# Side-chain preferences of a nanobody against human brain fatty acid-binding protein

A phenylalanine on a loop, next to a lysine and facing a helix, marks the site studied here on human brain fatty acid-binding protein. The binder is a 122-residue nanobody. All structures and binding effects described are computed, and none is measured.

Target sequence: VEAFCATWKLTNSQNFDEYMKALGVGFATRQVGNVTKPTVIISQEGDKVVIRTLSTFKNTEISFQLGEEFDETTADDRNCKSVVSLDGDKLVHIQKWDGKETNFVREIKDGKMVMTLTFGDVVAVRHYEKA

Starting nanobody: EVQLVESGGRLVRTGGSLRLSCAASGRTFSISLYGWFRQAPGKEREVVAAIRVSDGSTWHADFVKGRFTISRDNAKNTVYLQMNSLKPEDTAVYYCAAERPPGSGDDGLDYWGQGTQVTVSS

Numbering is sequential along each chain and follows no antibody scheme. The loop phenylalanine, target Phe57, initially meets Leu33 of the binder's CDR1 and Arg52 and Trp59 of its CDR2. Framework residues Phe37, Val47 and Trp112 cover target Phe27, Ala28 and Gln31 on the helix, while CDR3 residues Glu99 and Asp110 hydrogen-bond to its backbone. Each candidate derives from the incumbent, the best design so far, and is compared with it.

## 1. R52W

The predicted binding call for R52W is essentially no change. Binder Arg52 lies against target Phe57 and Lys58, bringing two positive charges together. Tryptophan removes that pairing and also reaches target Val32, but binder Trp59 loses contact with Phe57. These effects may cancel, and the starting design remains the incumbent.

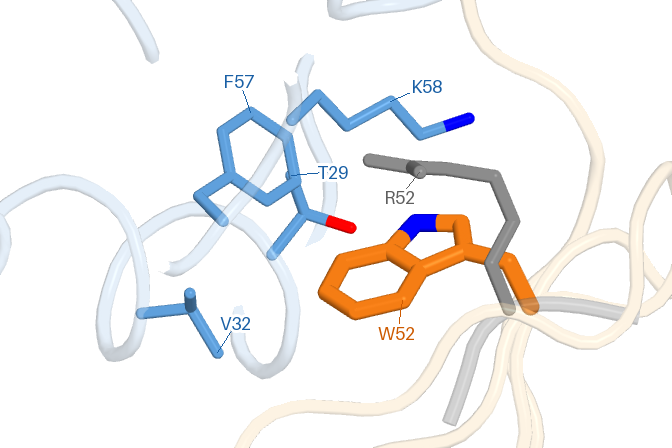
R52W, with the old side chain in gray, the new one in orange, and target Thr29, Val32, Phe57 and Lys58 in blue. Throughout, dashed lines are the polar contacts of just the one model drawn; some don't hold up in repeat predictions, and the text doesn't count them.

## 2. A50Y

The modelled interaction of the A50Y variant keeps roughly the strength of the incumbent. Alanine only grazes target Val32 and Phe57, whereas tyrosine packs against both and hydrogen-bonds to target Thr36, Thr56 and the Phe57 backbone. However, the pose shifts, separating binder Phe37 from target Phe27 and binder Trp59 from target Val32. New contacts seem merely to replace old ones, and Ala50 stays.

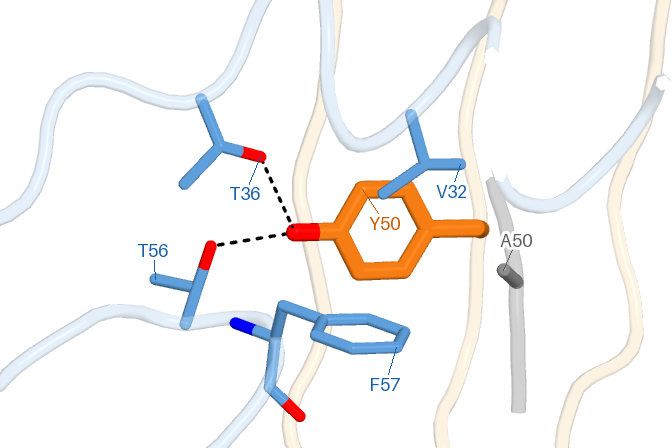
A50Y beside target Val32, Thr36, Thr56 and Phe57.

## 3. D110Y

Modelling suggests that, upon D110Y, the binder loses affinity. Binder Asp110 touches target Phe27 and hydrogen-bonds to its backbone. With tyrosine, no reliable pose emerges, so poor accommodation of the ring is only a conjecture. The mutation is discarded.

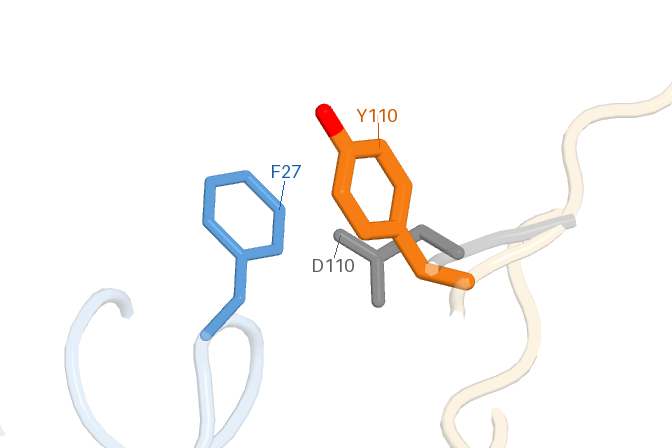
D110Y near target Phe27, with the old binder laid onto the new pose.

## 4. S32K/E99D/P101G/P102F

In the S32K/E99D/P101G/P102F variant, predicted recognition of the target is about equal to that of the incumbent. Binder Asp99 keeps hydrogen bonds to target Ala28 and Thr29, though with less packing than glutamate. Binder Phe102 adds target Leu23, Val25 and Arg78 to the proline's contact with Asp76, while binder Lys32 and Gly101 make little or no contact. The broader footprint brings no net benefit, and the set is dropped.

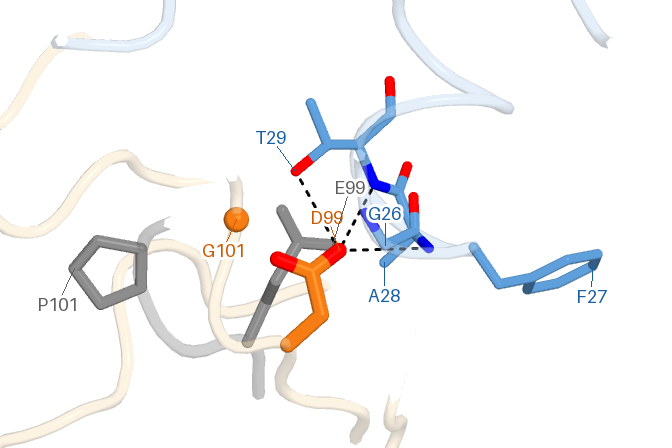
E99D and P101G with target Gly26, Phe27, Ala28 and Thr29.

## 5. S32Y/S57T/P101G/P102F

The S32Y/S57T/P101G/P102F variant's computed binding parallels that of the incumbent. Binder Tyr32 gains a hydrogen bond to target Thr29, and binder Thr57 settles against target Phe57, which binder Arg52 releases. Binder Phe102 again spreads over the patch around target Leu23 and Asp76. Two combinations now cover this patch without advantage, suggesting that it offers little, and the incumbent stands.

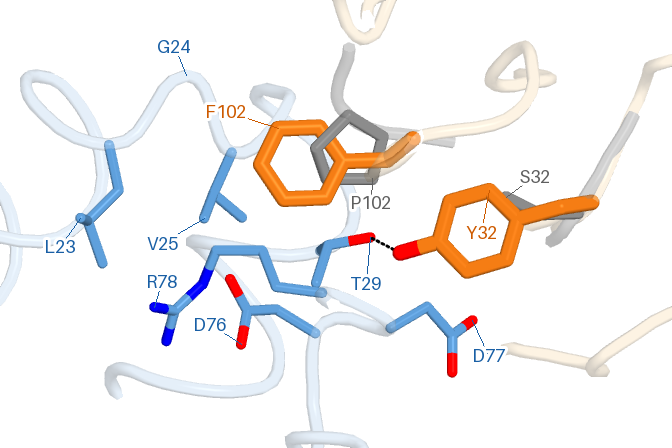
P102F and S32Y with target Leu23, Gly24, Val25, Thr29, Asp76, Asp77 and Arg78.

## 6. S54R

The predicted binding call for S54R is a slight gain. Binder Ser54 has no lasting contact, but the longer arginine forms a salt bridge with target Asp77. It also approaches target Lys58, whose like charge may limit the benefit. This candidate becomes the incumbent.

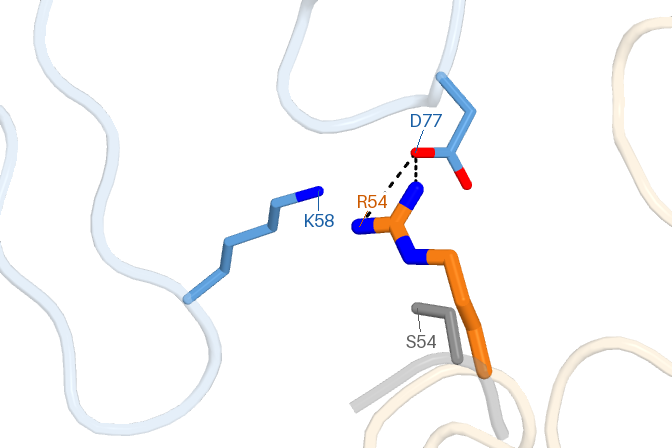
S54R with target Lys58 and Asp77.

## 7. R52S/E99D/P101A/D110E

The modelled interaction of the R52S/E99D/P101A/D110E variant gains greatly in strength over the incumbent. In that incumbent, binder Arg52 and Arg54 both pair with target Asp77, and both lie near target Lys58. Ser52 gives up its share of the salt bridging but hydrogen-bonds to Lys58 and still touches target Phe57, plausibly relieving a crowd of positive charges.

Binder Asp99 preserves the hydrogen bonds to target Ala28 and Thr29 at the start of the helix, where exposed backbone amides suit a carboxylate. Its shorter chain may make room for binder Leu33, which now contacts both residues. Binder Glu110 rests on target Phe27 without the former backbone hydrogen bonds, and binder Ala101 only brushes target Asp76 and Asp77. This comparison cannot apportion the credit, and all four mutations are carried forward.

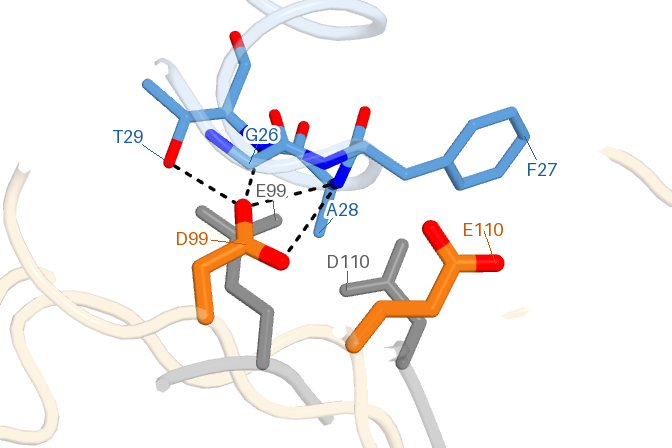
E99D and D110E with target Gly26, Phe27, Ala28 and Thr29.

## 8. S57V/T58F/W59M/D99Q

Modelling suggests that, upon S57V/T58F/W59M/D99Q, the binder suffers a large loss of affinity. The mutations remove both the Trp59 ring, which lies across target Val32, Val35, Thr56 and Phe57, and the Asp99 charge at the helix. Either could matter, but the variant cannot be placed on the target with confidence, so the cause is unresolved. The incumbent is retained.

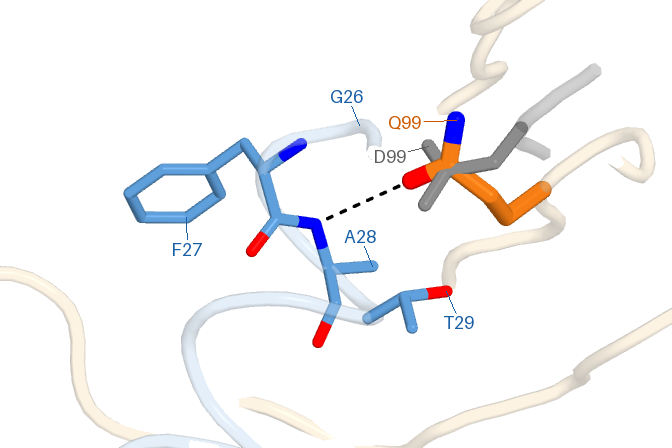
D99Q with target Gly26, Phe27, Ala28 and Thr29.

## 9. S32Y/R54S/T58W/D99I

In the S32Y/R54S/T58W/D99I variant, predicted recognition is far poorer than in the incumbent. Binder Ile99 touches target Thr29 and Val32 but cannot reproduce the aspartate's hydrogen bonds, and binder Ser54 forfeits the salt bridge to target Asp77. The nanobody adopts a different pose, with its Tyr32 against the target's Phe57 loop and its Trp58 unengaged. Losing two polar anchors is a likely explanation, and the candidate is rejected.

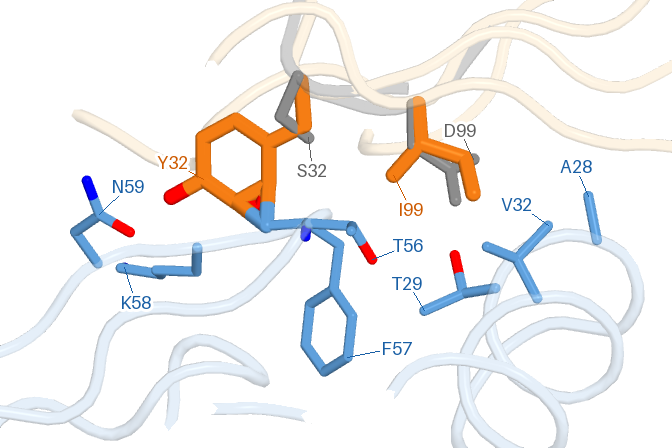
D99I and S32Y with target Ala28, Thr29, Val32 and Thr56 to Asn59, the old binder laid onto the new pose.

## 10. S57G/D99E/A101G/E110D

The S57G/D99E/A101G/E110D variant's computed binding falls far below that of the incumbent. Binder Gly57 surrenders most of the serine's packing on target Phe57 and Lys58, and binder Ser52 loses its hydrogen bond to that lysine. Binder Glu99 and Asp110 both hydrogen-bond to the helix, yet binder Leu33 leaves target Ala28 and Thr29. Conserving charge is apparently insufficient, although the two glycines may also loosen their loops. None of these mutations is kept.

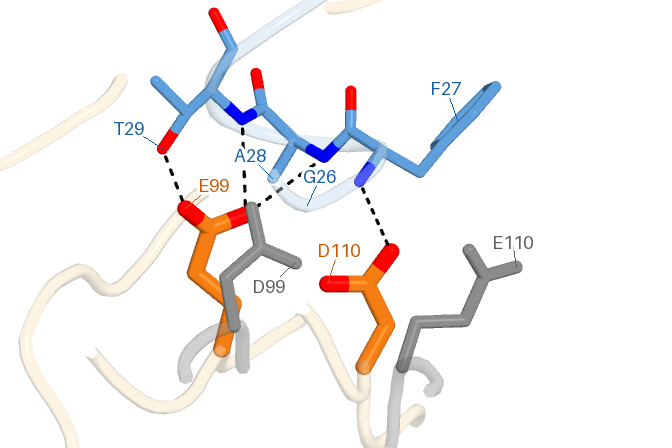
D99E and E110D with target Gly26, Phe27, Ala28 and Thr29.

## 11. D99Y

The predicted binding call for D99Y is a large loss. Tyrosine lies against target Ala28, Thr29 and Val32 but makes none of the aspartate's hydrogen bonds. The pose shifts, and binder Leu33 loses its contacts with the helix. This single mutation isolates position 99 and suggests that packing cannot replace a compact acceptor for the backbone amides. Asp99 stays.

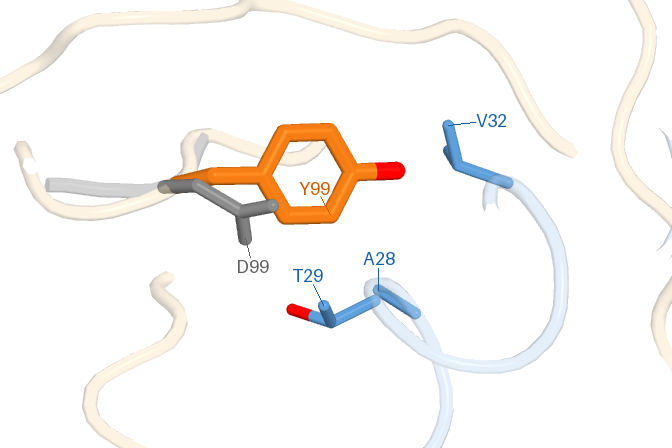
D99Y with target Ala28, Thr29 and Val32, the old binder laid onto the new pose.

## 12. L33F

The modelled interaction of the L33F variant loses strength against the incumbent. Phenylalanine keeps the leucine's contacts with target Ala28, Thr29 and Phe57 and adds Val32, but the salt bridge between binder Asp55 and target Lys58 disappears. The ring may be too bulky for the space between helix and loop, and Leu33 is retained.

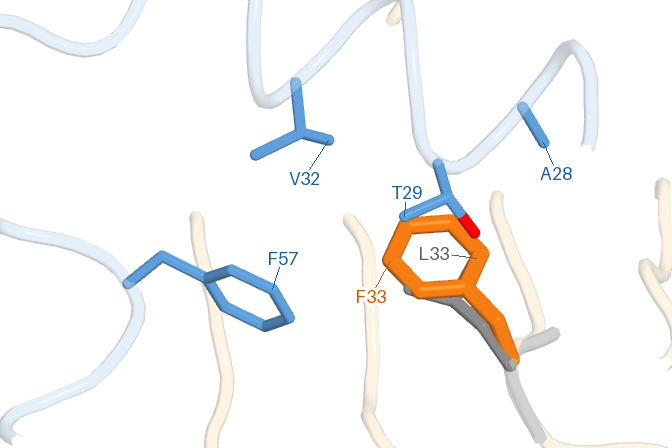
L33F among target Ala28, Thr29, Val32 and Phe57.

## 13. E110D

Modelling suggests that, upon E110D, the binder loses affinity. Both acids rest against target Phe27, and binder Trp59 even gains contacts with target Thr36 and Thr56, so the contacts do not explain the loss. The reversion nevertheless supports glutamate in this background, and Glu110 remains.

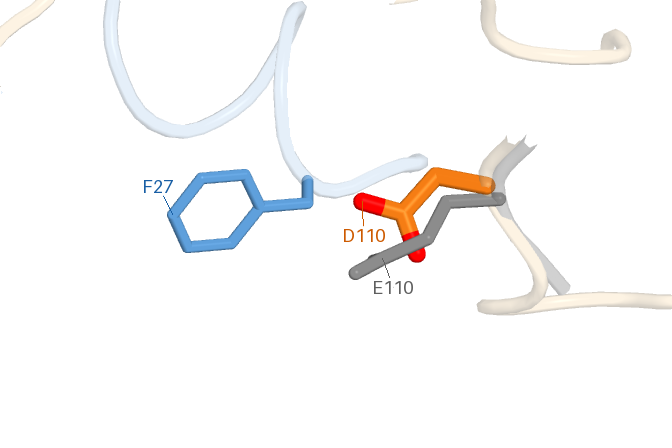
E110D beside target Phe27.

## 14. L109P

In the L109P variant, predicted recognition is slightly improved over the incumbent. Neither side chain contacts the target persistently, but binder Pro102 moves from target Gly24, Val25 and Arg78 to Asp77. Proline restricts the backbone and may act indirectly through the shape of CDR3. The mutation is carried forward.

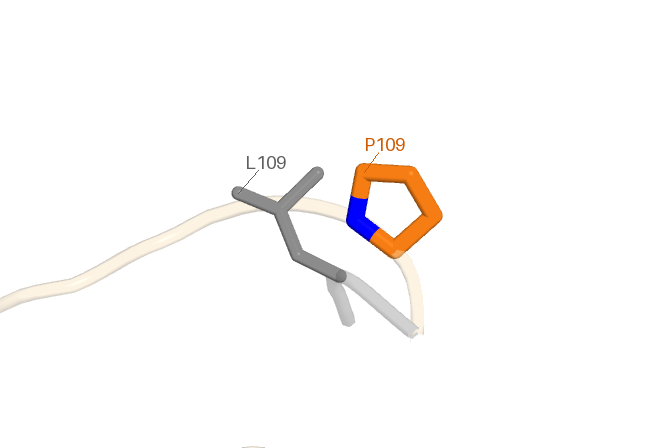
L109P, with no target residue close enough to be drawn.

## 15. S57Y

The S57Y variant's computed binding slightly underperforms that of the incumbent. Like serine, tyrosine contacts target Phe57 and Lys58, and it adds a hydrogen bond to the backbone of target Asn59. Meanwhile, binder Trp59 leaves target Thr56, and binder Asp99 loses a hydrogen bond to the backbone of target Phe27. These losses may outweigh the addition, and binder Ser57 stays.

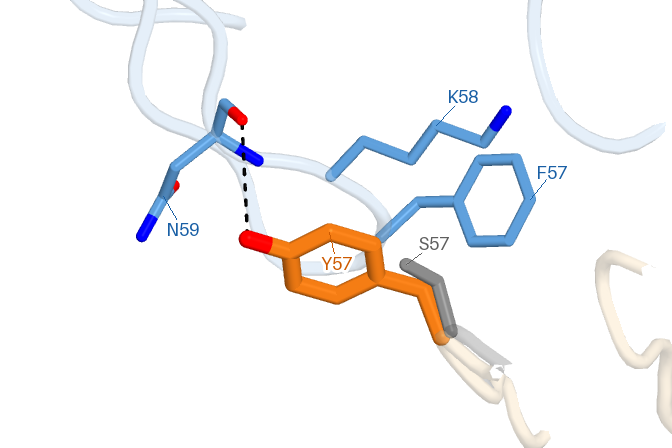
S57Y with target Phe57, Lys58 and Asn59.

## The final design and the preferences of the site

The best design is candidate 14, which carries R52S/S54R/E99D/P101A/L109P/D110E. It is predicted to bind far better than the starting nanobody, and its interface is modelled with confidence.

Final sequence: EVQLVESGGRLVRTGGSLRLSCAASGRTFSISLYGWFRQAPGKEREVVAAISVRDGSTWHADFVKGRFTISRDNAKNTVYLQMNSLKPEDTAVYYCAADRAPGSGDDGPEYWGQGTQVTVSS

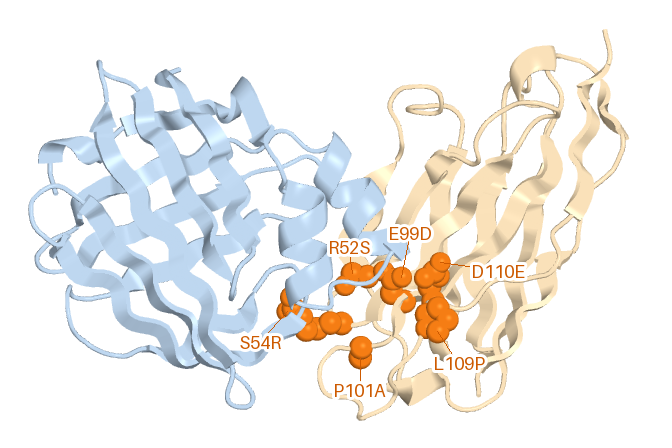
The final complex, with the target in pale blue, the binder in pale orange and the side chains that differ from the start as orange spheres.

The predictions favor a short acidic side chain at binder position 99, accepting hydrogen bonds from the backbone of target Phe27, Ala28 and Thr29. They prefer leucine to phenylalanine at binder position 33, between the helix and target Phe57, and glutamate to aspartate at 110. Binder Phe37, Val47, Trp59 and Trp112 supply hydrophobic packing, although none is tested alone. Around target Lys58, the favored arrangement is small and polar, with binder Ser52, Asp55 and Ser57, while binder Arg54 reaches target Asp77. Proline at binder position 109 helps slightly without steady contact.

The changes to avoid are bulky or nonpolar replacements at binder position 99 and, more tentatively, clustered positive charge near target Lys58. Added aromatic rings often create contacts at this site, but no candidate that introduces one improves predicted binding.